Engineer: The starting design is a 92-residue minibinder against a transcriptional regulator from Chitinophagaceae.

Target: MLESRHFYNFFAAISEDPRINTTHISLYFSLLHFWEAHEFAIPLQVFSHDIMPLAKILSTTTYHQRLKDLNEFGYIRYEPSYKRNVGSKIYMQLNDLSTKATANT

Starting design: EEEEEEELEEEIRRLERRIRMLMEMFLAFVAAVLALARRARGRSPEVRRRMRRELAALFEYRDELADEALERLLARLERVERRLERRRRRRQ

This is the structural model for those sequences.
Amino acid sequence: MLESRHFYNFFAAISEDPRINTTHISLYFSLLHFWEAHEFAIPLQVFSHDIMPLAKILSTTTYHQRLKDLNEFGYIRYEPSYKRNVGSKIYMQLNDLSTKATANT
Amino acid sequence: EEEEEEELEEEIRRLERRIRMLMEMFLAFVAAVLALARRARGRSPEVRRRMRRELAALFEYRDELADEALERLLARLERVERRLERRRRRRQ
């Protein structure tokens, strides 16, 4: 179940991550907003044209790079689509980020 | 009927959860922006000015998202709560 502490755990992780910039933040919160609008469906299926305007990202190259960054950093799991009419799958990974930090406290 | 009242109560809980999550998303957004701002400390005045502009843009972006989503969810919540209240009064 998605709970408010999951967003707090994202903040805890991101505050220690020097690789994260403003574009990563806007992209991540655009994905969260889109996910809420789709009633937190799992997986979240997205097209770049749905997310880029929300995130204020003008370049598809930047969009995909930041999405790959978030995946490599562990903030999301991103499964690109092979088909033009099928959106990419995204898993927001909120639970995985918090477990290690909470256990060390 | 009792089934309808239960469905309304469940919808209220669902809407309240969505509103709470939306508020937490915006709080997390603010916290993330503050973390970015802290990383600009000790940098050149030019870097700090650029960061300030980027952060201001992020807050304007937040305001656009918050106004639309929150207004919609609160209006729905109010409507459902009124229907539940009317239902309960009739059952008394």

How does it sit?

Analyst: All the structures and outcomes here are computed, and none has been measured. Two binder helices lie against a largely helical surface. On the first, Met21, Met25, Ala28, Phe29 and Ala32 cover a hydrophobic patch that includes target Phe7, Ile25, Phe29, Leu32 and Phe40. At one end, binder Arg18 forms a salt bridge with target Glu36; at the other, binder Arg39 hydrogen bonds to the target backbone. On the second helix, Glu54, Leu58, Tyr61 and Leu65 reach target Thr22, Ser26, His33, Leu54 and Lys56.

Engineer: What happens with binder alanine 32 to isoleucine?

Analyst: The alanine, on the first helix, touches target Ile14 and Ile25. Predicted binding is about the same, so the start remains the running best. Isoleucine also reaches target Phe10, Phe11 and Phe29, while binder Leu36 loses target Thr22. The extra contacts bring no clear benefit.

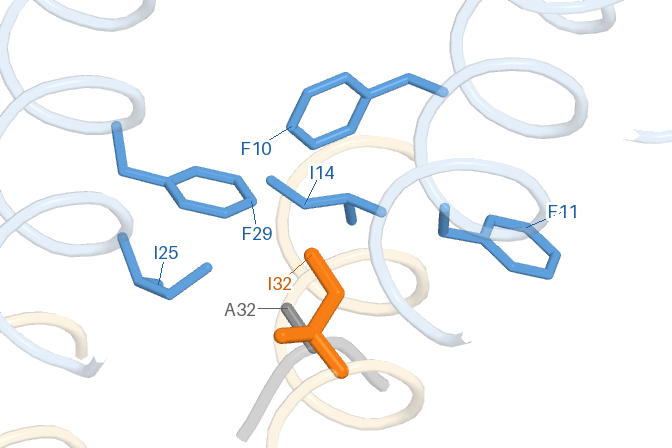
Alanine 32 (gray) to isoleucine (orange), with target Phe10, Phe11, Ile14, Ile25 and Phe29 in blue. Throughout, dashed lines are the polar contacts of just the one model drawn; a bond that most other predictions lack is treated as absent in the text.

Engineer: And binder methionine 21 to tryptophan?

Analyst: The methionine lies against target Leu2, Glu3, Ser4, Phe7 and Phe40. This mutation is predicted to boost binding, and the design becomes the running best. Tryptophan trades target Glu3 and Ser4 for Leu32, Trp35 and Glu36, and binder Met25 gains target Phe29. The broad ring probably fills this aromatic corner more fully.

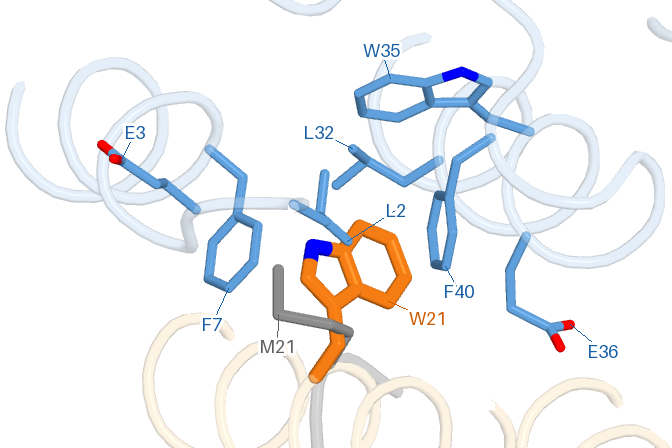
Methionine 21 to tryptophan, with target Phe7, Leu32, Trp35 and Phe40.

Engineer: What about binder methionine 25 to tyrosine?

Analyst: One turn along, this methionine sits among target Phe7, Phe29, Leu32 and His33. Predicted binding is far weaker, so methionine stays. No reliable bound arrangement emerges; a rigid ring may not fit where a flexible chain does.

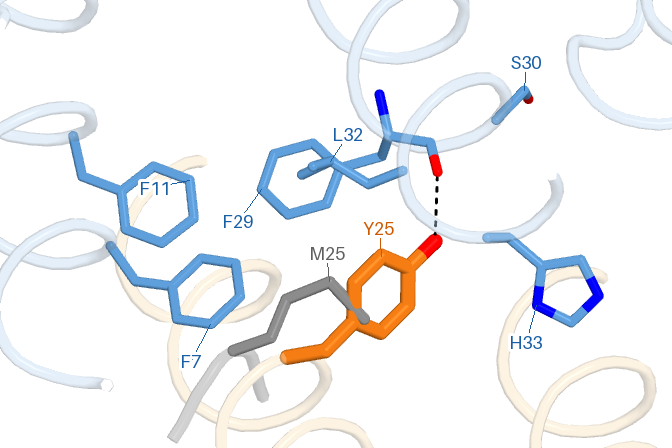
Methionine 25 to tyrosine, with target Phe7, Phe29, Leu32 and His33.

Engineer: How does binder arginine 62 to histidine fare?

Analyst: The arginine, on the second helix, rests on target Phe29. The mutation is expected to help greatly and joins Trp21 in the running best. Histidine keeps that contact and hydrogen bonds to target Ser26, although a few contacts elsewhere disappear. A compact polar ring may suit this spot better than a long charged chain.

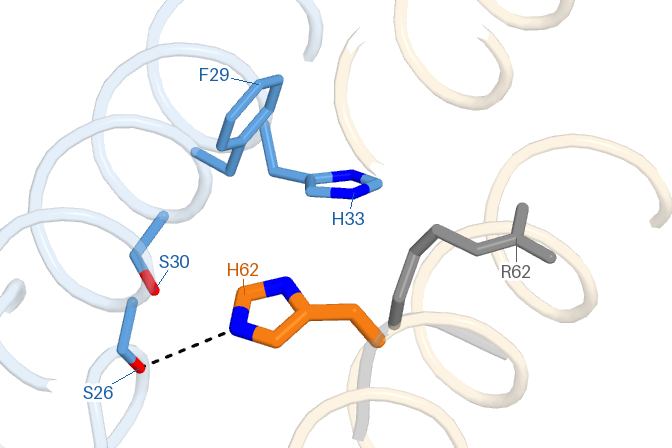
Arginine 62 to histidine, with target Ser26, Phe29, Ser30 and His33.

Engineer: Suppose the binder takes tryptophan 21 to methionine, phenylalanine 29 to lysine, glutamate 54 to histidine and leucine 58 to tryptophan.

Analyst: Binder Trp21 occupies the aromatic corner, while the other three cover target Thr22, Ile25, Ser26 and Phe29. Predicted binding is much weaker, and the set is dropped. Methionine loses target Leu32, Trp35 and Glu36, lysine loses Ile25, histidine lacks the hydrogen bond to Thr22, and the new tryptophan touches Ile25 and Phe29. Charge in a hydrophobic patch may be costly, but no single mutation can be blamed.

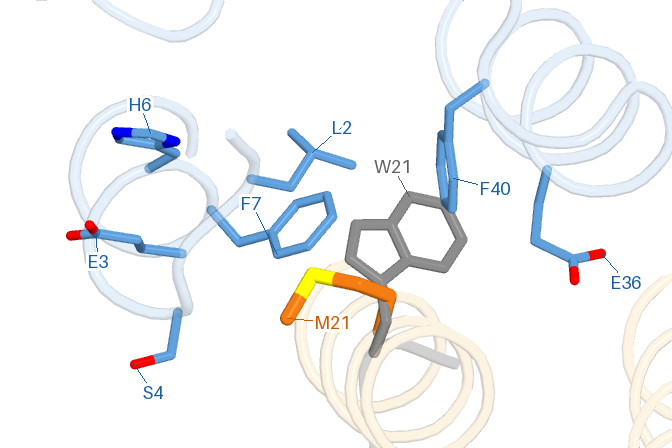
Tryptophan 21 to methionine, with target Leu2, Phe7, Glu36 and Phe40.

Engineer: What does binder methionine 25 to serine do?

Analyst: The methionine spans target Phe7, Phe29, Leu32 and His33. The mutation is predicted to diminish binding and is not kept. Serine reaches only Phe7 of those four, probably leaving hydrophobic space unfilled.

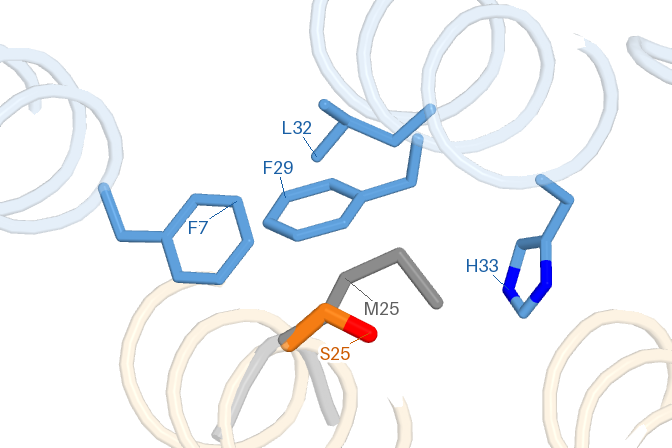
Methionine 25 to serine, with target Phe7, Phe29, Leu32 and His33.

Engineer: And binder alanine 32 to isoleucine, now alongside Trp21 and His62?

Analyst: Here the alanine touches just target Ile25. Predicted binding is again essentially unchanged, so alanine stays. Isoleucine adds target Phe10, Phe11, Ile14 and Phe29, while binder Leu36 again loses target Thr22. The site seems to tolerate bulk without rewarding it.

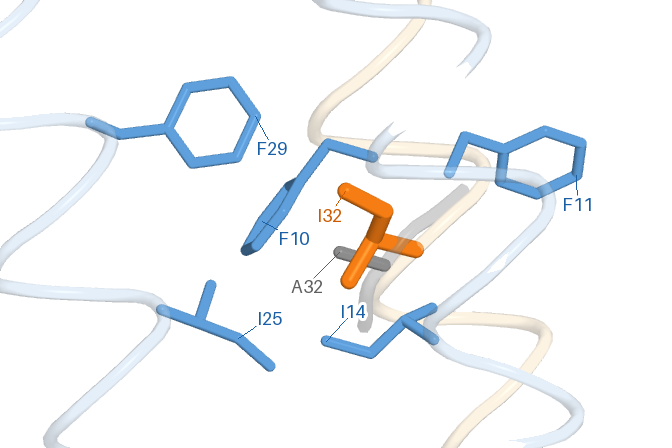
Alanine 32 to isoleucine, with target Phe10, Phe11, Ile14, Ile25 and Phe29.

Engineer: What about binder arginine 20 to glutamate?

Analyst: This first-helix arginine has no lasting contact with the target. Predicted binding holds about level, and the running best stands. Glutamate finds no partner either, which probably explains why reversing the charge matters little.

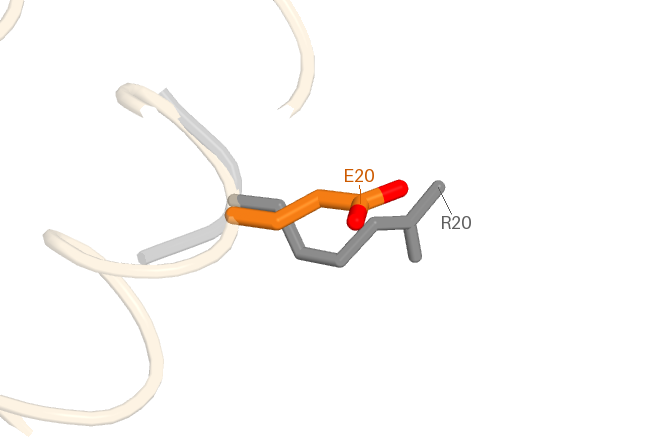
Arginine 20 to glutamate, with no target residue near enough to show.

Engineer: Take binder arginine 17 to phenylalanine, arginine 18 to methionine, glutamate 24 to asparagine and leucine 58 to tyrosine.

Analyst: Arg17 grazes target Leu2, Arg18 pairs with target Glu36 and Glu39, Glu24 hydrogen bonds to target Ser4, and Leu58 touches target Thr22, Ile25 and Ser26. Together the mutations are expected to hurt, and none is kept. The salt bridges and the Ser4 bond vanish, tyrosine misses Ile25, and phenylalanine finds no steady partner. Removing a positive charge beside two target glutamates plausibly contributes.

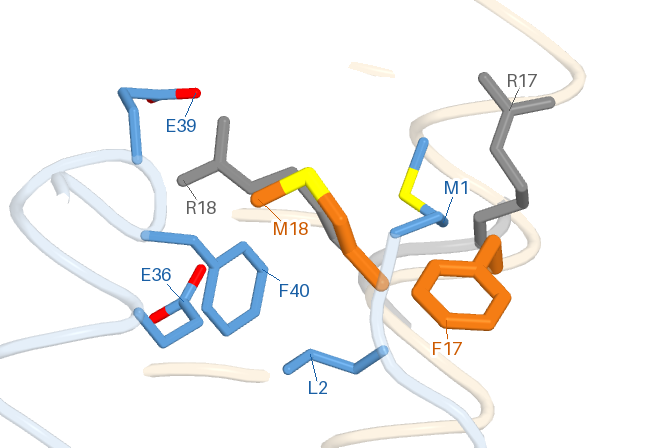
Arginine 18 to methionine and arginine 17 to phenylalanine, with target Leu2, Glu36, Glu39 and Phe40.

Engineer: How about binder tryptophan 21 to leucine, leucine 36 to asparagine, leucine 58 to serine and histidine 62 to asparagine?

Analyst: Trp21 fills the aromatic corner, both leucines touch target Thr22, and His62 meets target Ser26 and Phe29. Predicted binding is far weaker, so the design is set aside. Leu21 misses target Leu32, Trp35 and Glu36, Asn36 moves to target Ile25, and Asn62 only brushes the surface. Ser58 hydrogen bonds to target Ser26, but that apparently cannot offset the combined loss of packing.

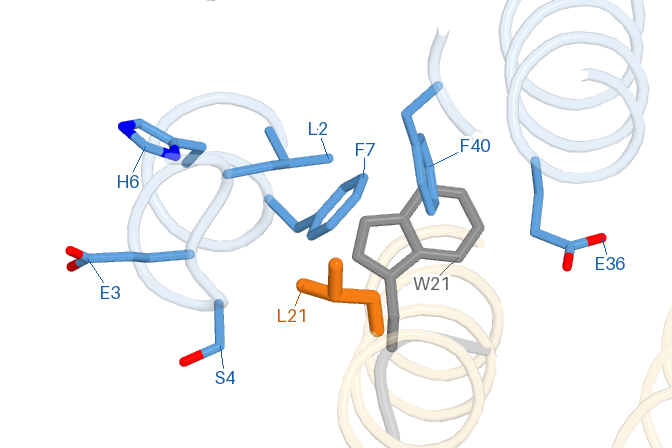
Tryptophan 21 to leucine, with target Leu2, Glu3, Phe7 and Phe40.

Engineer: What follows from binder alanine 69 to leucine?

Analyst: This second-helix alanine lies just within reach of target His33 and Glu36. The mutation is predicted to diminish binding sharply, so alanine stays. Leucine makes the same faint contacts, while binder Arg18 loses its hydrogen bond to the target Glu36 backbone, its salt bridge to Glu39 and its contact with Phe40. Bulk here may disturb that neighbouring network.

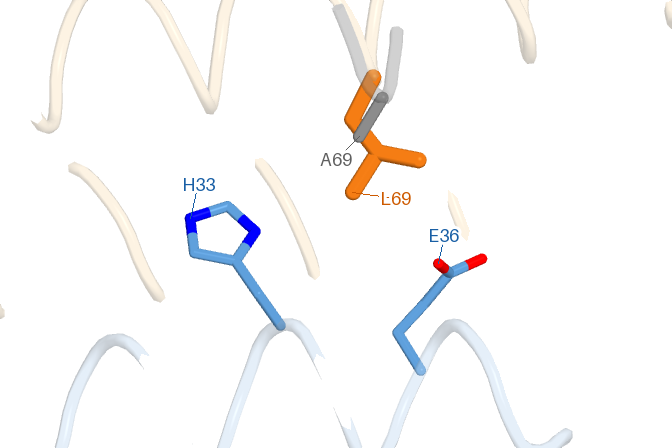
Alanine 69 to leucine, with target His33 and Glu36.

Engineer: Consider binder glutamate 2 to leucine, glutamate 11 to arginine, arginine 20 to glutamate and tyrosine 61 to asparagine.

Analyst: Only Tyr61 steadily engages the target, lying against Leu54 and Lys56 and hydrogen bonding to the Leu54 backbone. Predicted binding is stronger, and all four mutations enter the running best. Asparagine keeps the backbone bond and the Lys56 contact with a smaller side chain, and the other three remain off the interface. The contacts do not explain the gain, and no one mutation can take the credit.

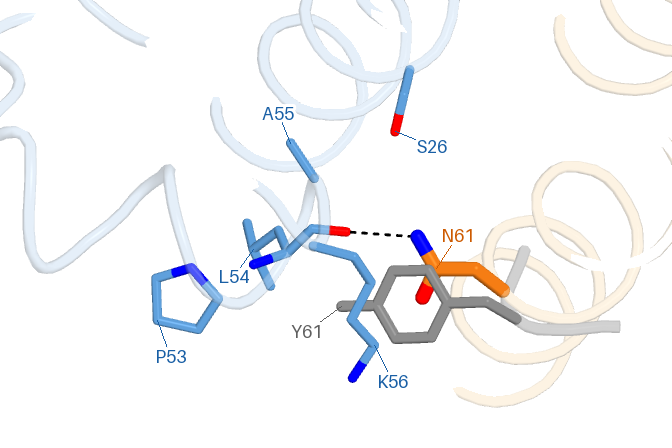
Tyrosine 61 to asparagine, with target Ser26, Leu54, Ala55 and Lys56.

Engineer: And binder leucine 65 to isoleucine?

Analyst: The leucine, on the second helix, nestles against target His33 and Leu54. The mutation is expected to hurt badly and is dropped. There is no dependable complex to inspect. Isoleucine branches closer to the backbone, which may spoil the fit or strain the helix.

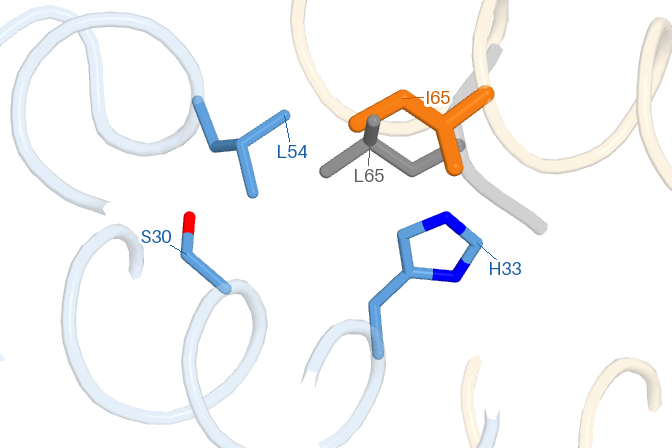
Leucine 65 to isoleucine, with target Ser30, His33 and Leu54.

Engineer: What of binder alanine 28 to valine, glutamate 54 to proline, arginine 72 to aspartate and leucine 73 to glutamine?

Analyst: Ala28 sits against target Phe7 and Phe11, and Glu54 hydrogen bonds to target Thr22. Arg72 forms a salt bridge with target Glu36, which Leu73 skims. Predicted binding is much weaker, leaving the running best unchanged. The new contacts are uncertain, but valine could crowd the rings, proline could disrupt the helix, and aspartate could repel Glu36.

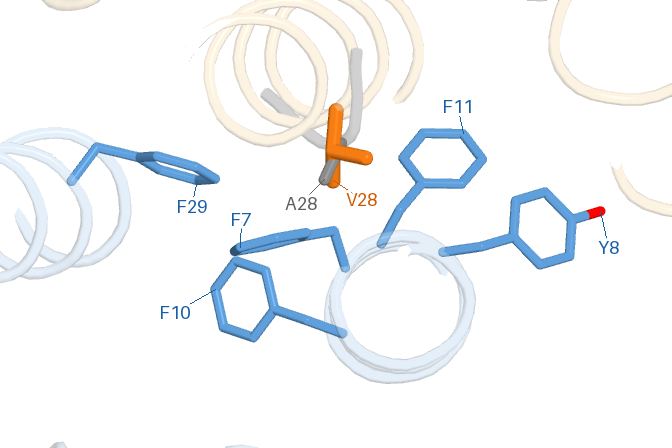
Alanine 28 to valine, with target Phe7, Phe10, Phe11 and Phe29.

Engineer: Suppose the binder has glutamate 20 to lysine, glutamate 24 to arginine, asparagine 61 to aspartate and alanine 69 to histidine.

Analyst: Glu20 has no steady partner, Glu24 touches target Phe7, Asn61 bonds to the target Leu54 backbone, and Ala69 borders target His33 and Glu36. The set is predicted to diminish binding greatly and is not kept. The binder cannot be placed reliably. Aspartate lacks asparagine's side-chain hydrogen bond donor, and histidine adds bulk at 69 as leucine does, so either might contribute.

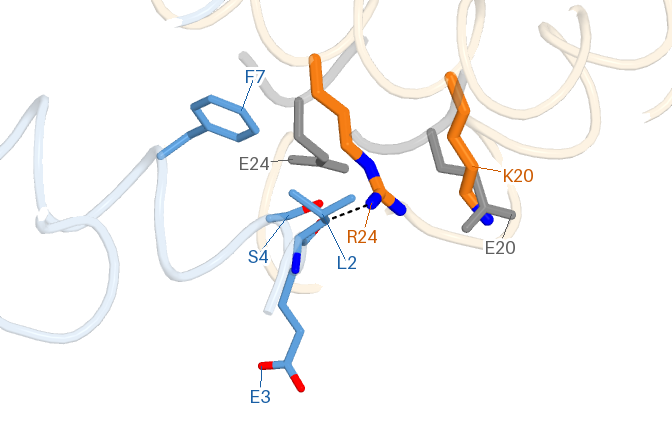
Glutamate 24 to arginine and glutamate 20 to lysine, with target Leu2, Glu3, Ser4 and Phe7.

Engineer: How do binder arginine 13 to glutamate, tryptophan 21 to phenylalanine, methionine 25 to isoleucine and alanine 31 to proline fare?

Analyst: Arg13 and Ala31 make no persistent contact, while Trp21 and Met25 cover the patch around target Leu32. The combination is expected to hurt severely and is discarded. No trustworthy bound structure results. Proline may kink the first helix just as two central side chains change shape.

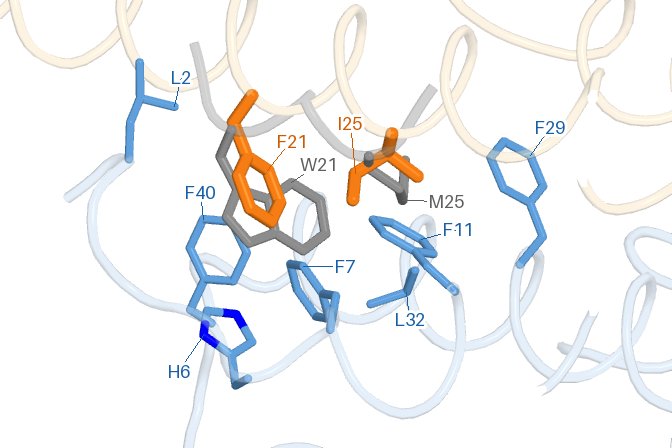
Tryptophan 21 to phenylalanine and methionine 25 to isoleucine, with target Phe7, Phe29, Leu32 and Phe40.

Engineer: And binder arginine 17 to glutamine, glutamate 24 to glutamine, alanine 28 to leucine and alanine 32 to isoleucine?

Analyst: Arg17 has no steady contact, Glu24 touches target Phe7, Ala28 meets target Phe7 and Phe11, and Ala32 meets target Ile25. Predicted binding is far weaker, so the running best holds. The binder's placement is unresolved. Since Ile32 alone is neutral in earlier designs, crowding at 28 is a reasonable but unproven suspect.

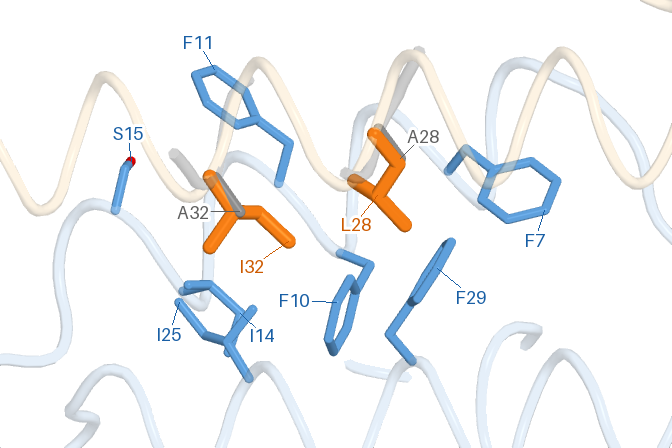
Alanine 32 to isoleucine and alanine 28 to leucine, with target Phe7, Phe11, Ile25 and Phe29.

Engineer: What about binder tryptophan 21 to phenylalanine, asparagine 61 to histidine, histidine 62 to phenylalanine and leucine 65 to alanine?

Analyst: Trp21 holds the aromatic corner, and the second-helix trio contacts target Phe29, His33, Leu54 and Lys56. These mutations are predicted to diminish binding steeply, and none carries forward. With no credible complex, the cause is unclear, though alanine may leave a gap beside target His33 and Leu54.

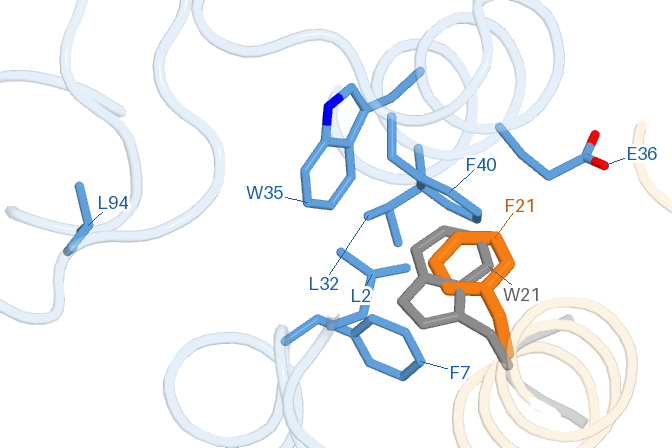
Tryptophan 21 to phenylalanine, with target Phe7, Leu32, Trp35 and Phe40.

Engineer: What does binder tryptophan 21 to phenylalanine do alone?

Analyst: The tryptophan touches target Leu32, Trp35, Glu36 and Phe40. Predicted binding is weaker, so tryptophan stays. Phenylalanine keeps those partners and adds target Phe7, so the contacts alone do not explain the loss; its smaller ring may fill the corner less well. The larger losses in both combinations containing Phe21 probably involve their other mutations.

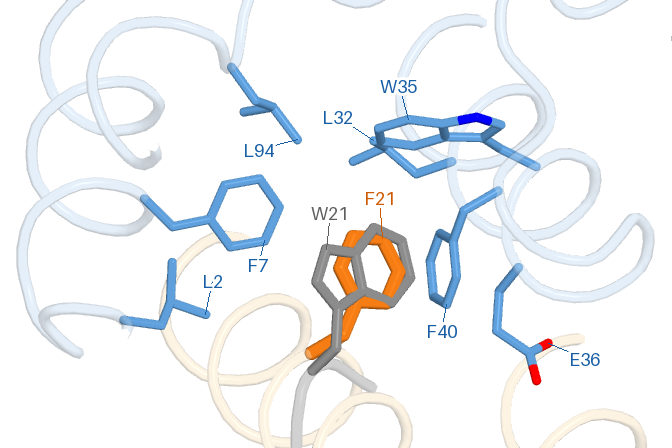
Tryptophan 21 to phenylalanine, with target Phe7, Leu32, Trp35, Glu36 and Phe40.

Engineer: Which design is best overall?

Analyst: It is the one carrying methionine 21 to tryptophan and arginine 62 to histidine, plus the group of glutamate 2 to leucine, glutamate 11 to arginine, arginine 20 to glutamate and tyrosine 61 to asparagine. Its predicted binding is far stronger than the start's, and its interface is modelled with confidence.

Final design: ELEEEEELEERIRRLERRIEWLMEMFLAFVAAVLALARRARGRSPEVRRRMRRELAALFENHDELADEALERLLARLERVERRLERRRRRRQ

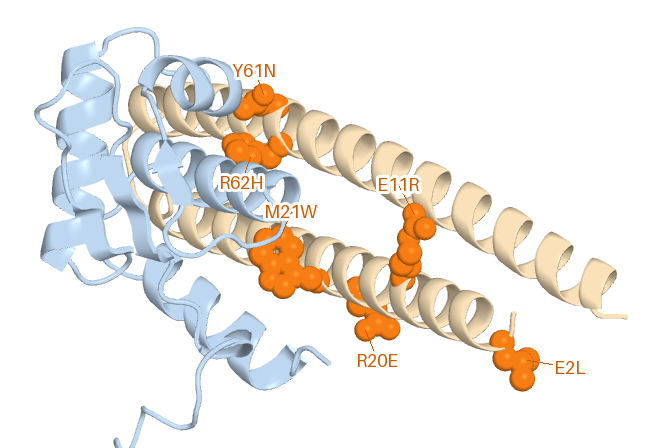
The final complex, with the target pale blue, the binder pale orange and side chains that differ from the start as orange spheres.

Engineer: So what does this target want from a binder?

Analyst: The predictions favor a closely fitted hydrophobic core with polar anchors around it. On the binder's first helix, that means a large aromatic at 21, where tryptophan beats methionine and phenylalanine, and a flexible hydrophobic chain at 25, where methionine beats tyrosine and serine. Binder Ala28, Phe29 and Leu58 continue that core.

On the second helix, they favor histidine over arginine at 62, though its hydrogen bond to target Ser26 is absent from the final design, and leucine over isoleucine at 65. Asparagine at 61 is enough to bond to the target backbone. Around the edge, binder Arg18 and Arg72 meet the target's acidic patch at Glu36 and Glu39, binder Arg39 holds the target backbone, and binder Glu54 bonds to target Thr22, although no single mutation tests those anchors.

The predictions argue against bulk at binder position 69 and, less surely because the mutations come in groups, against bulk at 28, prolines within the helices and polar replacements in the core. Isoleucine at 32 touches more of the target without improving predicted binding, so added contacts alone are a poor guide.